A glutamate on a helix of the target, a periplasmic heavy metal sensor from Bacteroidales, lay at the centre of the modelled binding site. Flanked by aromatic side chains, it offered the binder, a nanobody, a negative charge within a largely apolar surface. All structures and changes in binding described here were computed, and none was measured in the laboratory.

Target sequence: MKLQKMILSLIMAMVIAIPGYAQEKQNIDRKEWFKELRQYKHSFLAKELELTKEQEAKFFPIYDEMDDALWKVNRETRGLERKIAKADGKVSDLEYEKAAEAMFETKSKEGAIEKQYFAKLKSVLTPKQLFQLKRAERKFTDKLMKEHSKARAAKK

Starting nanobody: QVKLQESGGGLVQPGGSLRLSCASSVPLSSLWRTGWYRQAPGKQRELVAGINSFNETKYADSVKGRFTISRDDAKNTVFLQMNSLTTEDTAVYYCNARFFIGGGLLAYWGQGTQVTVSS

Folding the sequences together gives this model.
Amino acid sequence: MKLQKMILSLIMAMVIAIPGYAQEKQNIDRKEWFKELRQYKHSFLAKELELTKEQEAKFFPIYDEMDDALWKVNRETRGLERKIAKADGKVSDLEYEKAAEAMFETKSKEGAIEKQYFAKLKSVLTPKQLFQLKRAERKFTDKLMKEHSKARAAKK
Amino acid sequence: QVKLQESGGGLVQPGGSLRLSCASSVPLSSLWRTGWYRQAPGKQRELVAGINSFNETKYADSVKGRFTISRDDAKNTVFLQMNSLTTEDTAVYYCNARFFIGGGLLAYWGQGTQVTVSS
């Protein structure tokens, strides 16, 4: 779930580079986009988990560090996925196999990262908040998918 | 395409008040954040006040305590109540909205409304 939701969010970021969606004055800065998205996610999670201000100050630095680590692990796999998508069906069996192995390895690495950060998060969140974190992240991704669908419908 | 329509600007005396409105062509709940910026002649455009879809607000230090941003989701309108105006508040005020689309971030600006504070 977390990996797929993060990958889905990052894949949505890559989609904005498709010609025909950008207007001339849409100067999409990837650094600004990540900064804004992170702020949006912070506000969403703080409300959803009912974080105190003290919890926000401690939670988000740890959470963002975990997200950054997860992003780095996914970087090569996202590159492979894009390469295969653009190859127009000209991908060898060996290339498919290597990409599949990288995806499985990425899931294993993500699990290890999340387990490591869970220990740190236990010192900041209540047990209820820890339990609700996965649901809150799913809700955030679902909200982004809704806004994407609304925006595409409004554009047409 | 999102359209933003500002209204409520004009001429006012020092110490007076104005209420700016920014009507959005889309639901405010679909926007990440909206806000007001201003630009005085010869100066850079600066943030005045912002409000996001979670009702979290942010103010420039120069307007804290005098200006209040609010939103009315039923009217798709963001308001800026400006009290205790001084000549330093004279500027063109712009409504800005940002929202996420297709994994990107789009920004839209209104046309601007002139606020002049003069004796």

Residues are numbered sequentially along each chain, without an antibody scheme. The glutamate, target E36, formed salt bridges with binder R33 in CDR1 and R98 in CDR3, and a hydrogen bond with W32 in CDR1. Binder F54 and F100 rested against target Y40. Each design was built from, and compared with, the best one so far, called the incumbent.

The first design carried R98→H, replacing an arginine that paired with target E32 and E36. Once the substitution was introduced, the predicted interaction weakened. No reliable pose emerged. Histidine is shorter and mostly uncharged at neutral pH, so it probably could not bridge the glutamates.

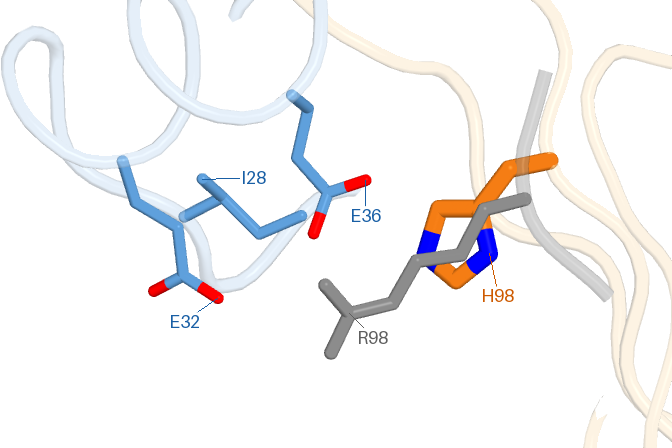
R98→H beside target I28, E32 and E36, with the old side chain gray, the new one orange and target residues blue. Only one of the repeated predictions is pictured each time, with dashes for its possible hydrogen bonds; the text goes by what most predictions agree on, which may be fewer bonds.

F100→Y altered a CDR3 ring that packed against target W33, E36, L37 and Y40. The variant's predicted affinity was far lower than the incumbent's, and its placement was uncertain. Tyrosine adds only a hydroxyl, which may have been costly to bury on this mostly apolar patch without a partner.

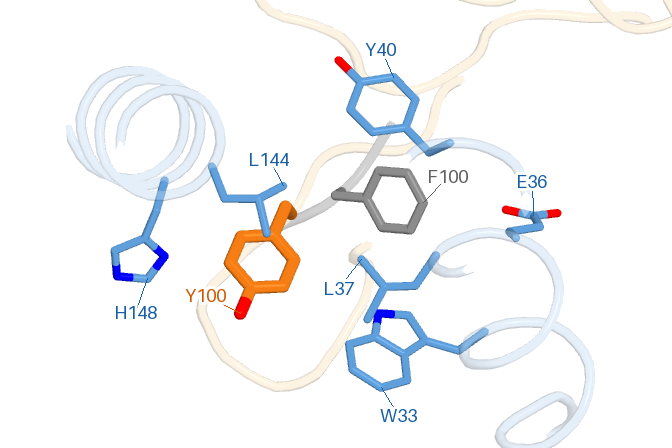
F100→Y among target W33, E36, L37 and Y40.

A107→G removed a CDR3 methyl group that had no steady contact with the target. The computed verdict was a gain, and this design became the incumbent. The pose shifted, and G107 formed a backbone-to-backbone hydrogen bond with Q26 in a target loop. Binder N96 and R98 also bonded to Q26 and the backbone of L4 to target Q23, while G104 lost its bond to target W33. Glycine's flexibility plausibly helped CDR3 settle against the loop.

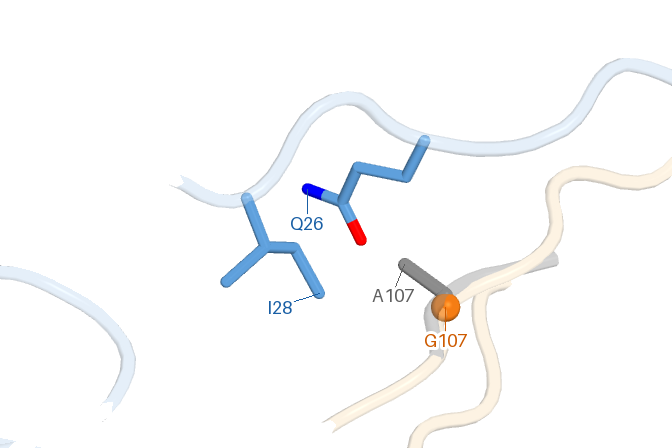
A107→G near target Q26 and I28.

G102→I + G104→L + L105→I + L106→V rebuilt much of CDR3. The backbone of G102 had bonded to target H148, and L105 had packed on target I28, W33 and E36; G104 only grazed target W33, and L106 target K25 and I28. Engineered into the incumbent, the substitutions greatly loosened predicted binding. No dependable pose remained. The added bulk and branching may have distorted the loop, although no single change could be blamed.

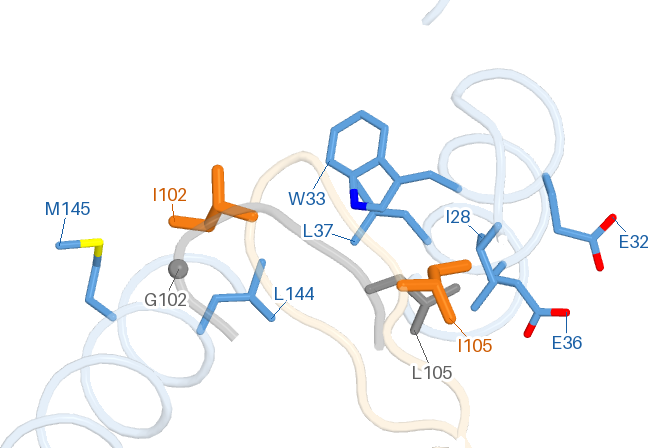
L105→I and G102→I near target I28, W33, E36 and L144.

F54→T + F100→W + G104→S + G107→N touched CDR2 and CDR3 together. F54 had covered target Y40, S43, F44 and K47, and F100 target E36, L37 and Y40; G104 brushed target W33, and G107 bonded to target Q26. With these changes, expected affinity fell steeply, and the complex could not be modelled with confidence. Losing the ring at 54 was a plausible cause, but the effects were inseparable.

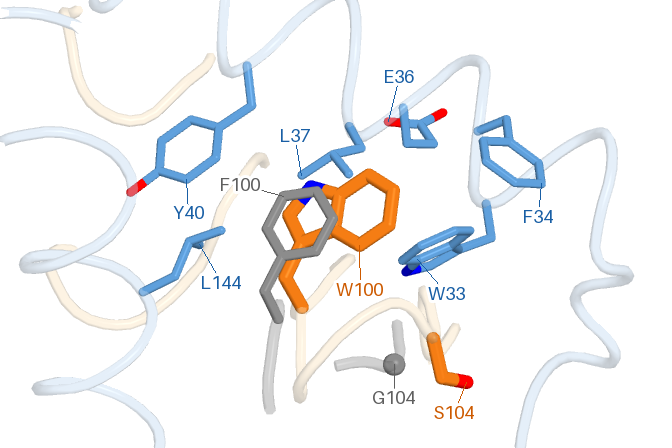
F100→W and G104→S near target W33, E36, L37 and Y40.

G103→I added a branched side chain to a CDR3 residue whose backbone bonded to target W33. Carrying it, the binder was predicted to bind far worse than the incumbent. There was no trustworthy pose to explain why, and the result spoke only for isoleucine with these particular neighbours.

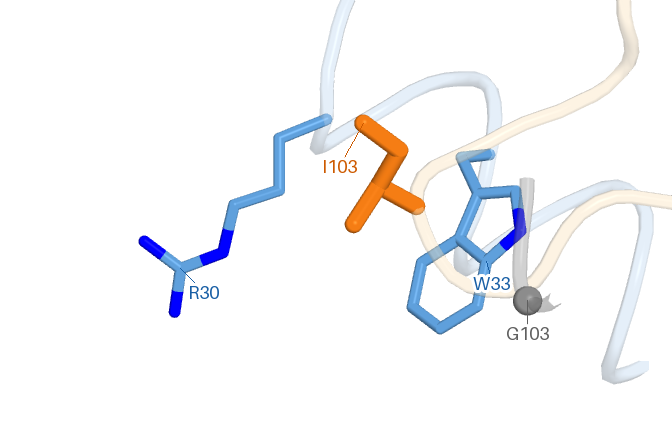
G103→I beside target R30 and W33.

F54→V exchanged the CDR2 ring lying across target Y40, S43, F44 and K47. Once valine was introduced, the modelled interaction weakened sharply and the pose became uncertain. Valine is also hydrophobic, which suggested that this stretch of helix called for the reach and flat face of a ring.

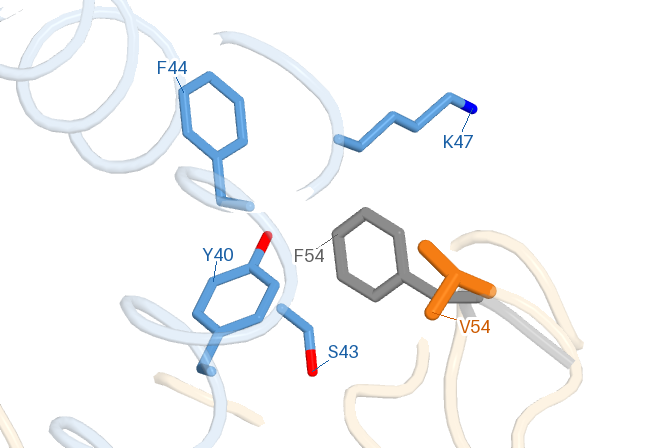
F54→V against target Y40, S43, F44 and K47.

F99→R placed a charge at a CDR3 position that had no steady target contact in the incumbent. The variant's computed affinity was much lower, with no convincing pose. The contacts offered no explanation, though an indirect effect on the loop was possible.

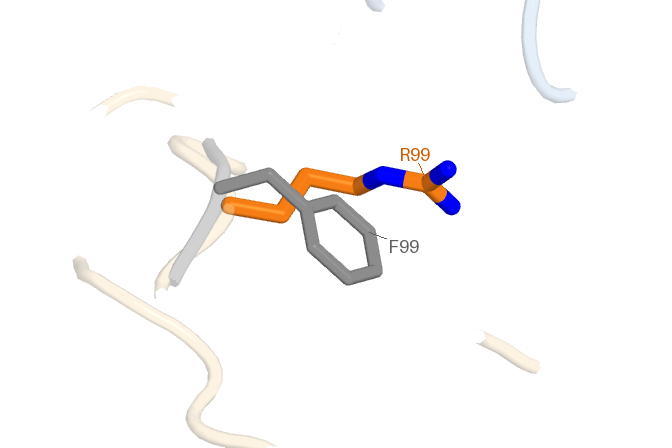
F99→R, with no target residue close enough to be drawn.

W32→Y + E56→T + G103→T + G107→A reached all the CDRs. Binder W32 had bonded to target E36 and packed on Q39 and Y40, and binder E56 had bonded to target S43. The backbones of G103 and G107 had bonded to target W33 and Q26, respectively. The predicted verdict was a heavy loss, and no pose was well defined. Disturbing hydrogen bonds across the site may have been too much, but the share of each substitution was unknown.

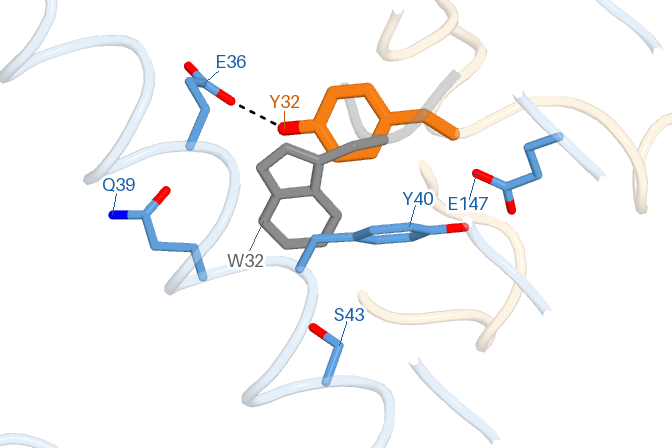
W32→Y near target E36, Q39, Y40 and S43.

S30→N + F99→R + G103→I + G104→T changed CDR1 and CDR3. S30 and F99 lacked steady contacts, G103 bonded through its backbone to target W33, and G104 grazed the same residue. Engineered into the incumbent, the set tightened predicted binding and was carried forward. I103 kept the backbone bond and packed on target W33 and L144, a natural match of hydrophobic surfaces. N30, R99 and T104 made no lasting contact, and binder Y108 lost its packing on target K25. F99→R and G103→I had each been strongly unfavorable alone, so their effects apparently depended on the accompanying changes, perhaps through the shape of CDR3.

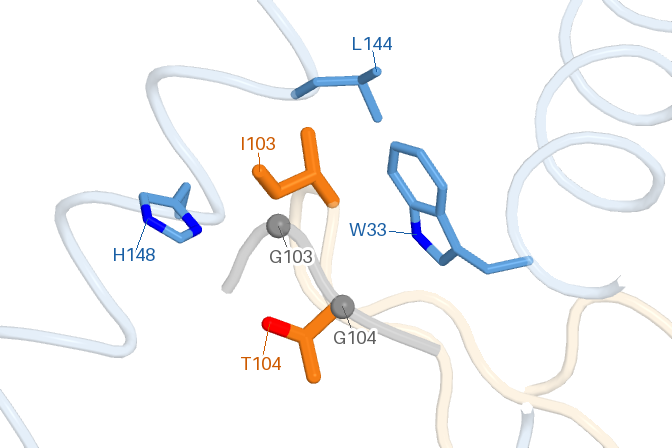
G103→I and G104→T near target W33, L144 and H148.

W32→F + T34→S + R98→K + I103→T were chemically modest exchanges. W32 had bonded to target E36 and packed on Q39, Y40 and S43, while T34, also in CDR1, had no steady contact. R98 had paired with target E32 and E36 and leaned on I28, and I103 had engaged target W33 and L144. With this combination, affinity was expected to drop greatly, and no reliable pose was found. Phenylalanine lacks tryptophan's hydrogen-bond donor, lysine lacks arginine's forked head, and threonine offers less apolar surface than isoleucine; any of these might have mattered.

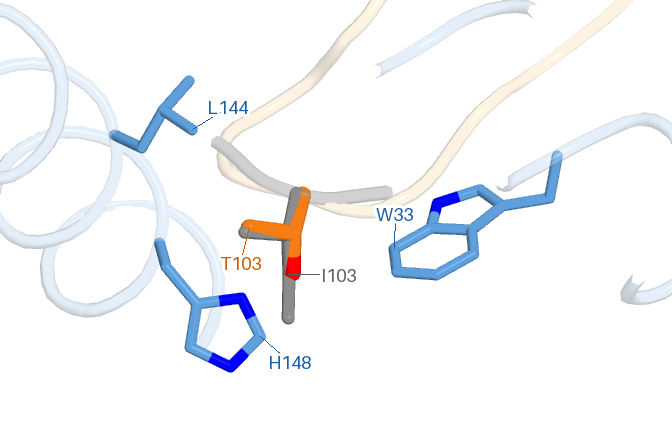
I103→T beside target W33, L144 and H148.

F54→Y + L105→Y altered the ring on target Y40, S43, F44 and K47 and the leucine on target I28, W33 and E36. Carrying both, the binder was predicted to bind worse than the incumbent. Y54 bonded to the backbone of target S43 but packed on that residue alone. Y105 kept the leucine's contacts and added a hydrogen bond to target E36, while binder R98 lost its salt bridges and its contact with target I28. The new hydrogen bonds seemingly did not repay the lost packing and charge pairing.

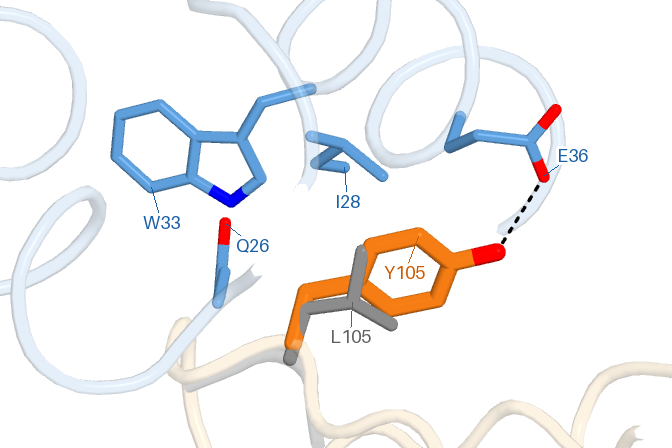
L105→Y among target Q26, I28, W33 and E36.

Y108→N replaced a CDR3 ring that only skimmed target E24, K25 and Q26. Once it was introduced, the predicted interaction persisted essentially unaltered, and the incumbent stayed. N108 just reached target Q23, while binder Q1 gained packing on Q23 and I101 on target I18. The position was probably too peripheral to matter much.

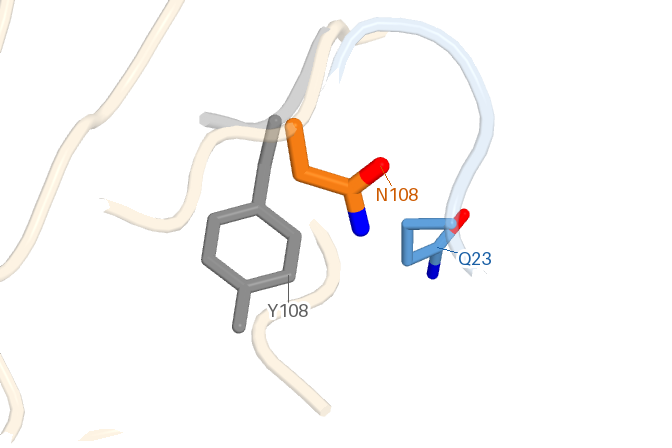
Y108→N near target Q23.

R33→N + G107→A changed the arginine paired with target E36 and the glycine bonded to target Q26. The variant's modelled affinity was about the same as the incumbent's, and it was not retained. N33 held target E36 by a hydrogen bond, and A107 packed on target I28, a contact that binder R98 lost; L106 gained packing on target K25. These replacements may have compensated, so neither the charge at 33 nor the glycine at 107 appeared indispensable here.

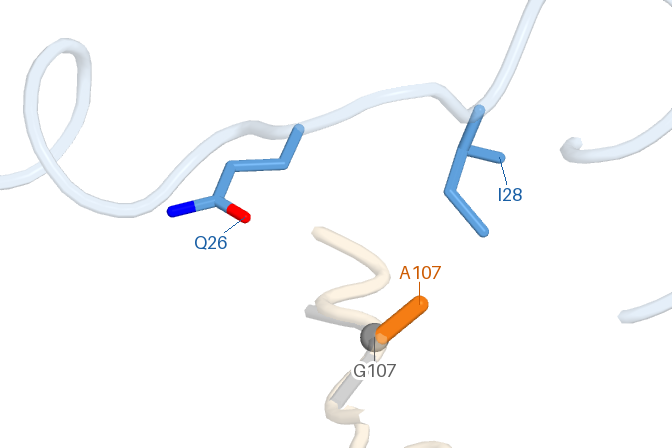
G107→A beside target Q26 and I28.

F100→W + T104→I enlarged the ring on target E36, L37 and Y40 and replaced a threonine that had no steady contact. The computed verdict was a gain, and both substitutions were kept. W100 added target W33 to its partners, and I104 packed on target I18 and H148. Binder I101 reached target Y21, while L105 lost contact with target W33. Broader hydrophobic coverage was the likely benefit, although neither substitution was tested alone.

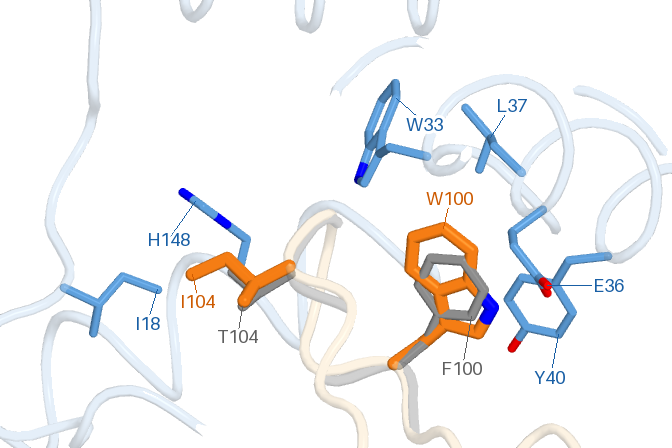
F100→W and T104→I among target I18, W33, L37, Y40 and H148.

This design was the best overall, differing from the start by S30→N + F99→R + F100→W + G103→I + G104→I + A107→G. Its predicted binding was far better than the starting nanobody's, with moderate confidence in the modelled interface.

Final nanobody: QVKLQESGGGLVQPGGSLRLSCASSVPLSNLWRTGWYRQAPGKQRELVAGINSFNETKYADSVKGRFTISRDDAKNTVFLQMNSLTTEDTAVYYCNARRWIGIILLGYWGQGTQVTVSS

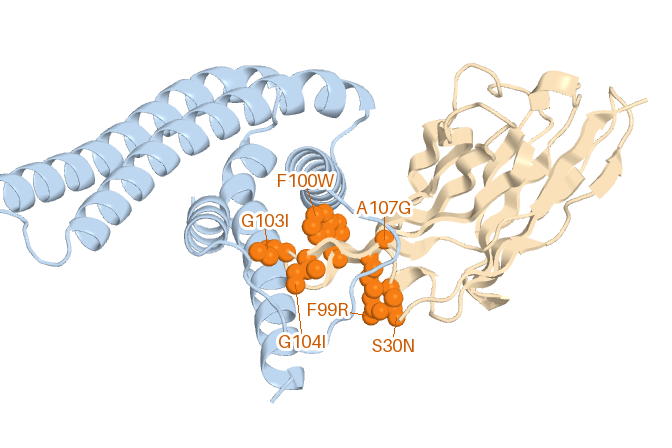
The final complex, with the target pale blue, the binder pale orange and side chains that differ from the start as orange spheres.

The predictions favored a binder that met the target's glutamates with polar groups and covered the surrounding surface with hydrophobic ones. Arginine at binder 98, paired with target E32 and E36, and phenylalanine at 54, across target Y40 and F44, had the clearest support. Tryptophan at 32, bonded to target E36, was replaced only in combinations that lost, whereas position 33 seemed to tolerate a neutral donor. In CDR3 the preferred set was tryptophan at 100 against target W33, L37 and Y40, isoleucines at 103 and 104 toward target L144, H148 and I18, and leucine at 105 on target I28. Glycine at 107 helped early on, and 108 was permissive.

The predictions argued against histidine at 98, a small side chain at 54, tyrosine at 100, and new hydrogen bonds gained at the expense of R98's salt bridges. They also cautioned against transferring CDR3 substitutions singly, since R99 and I103 were favored only in company.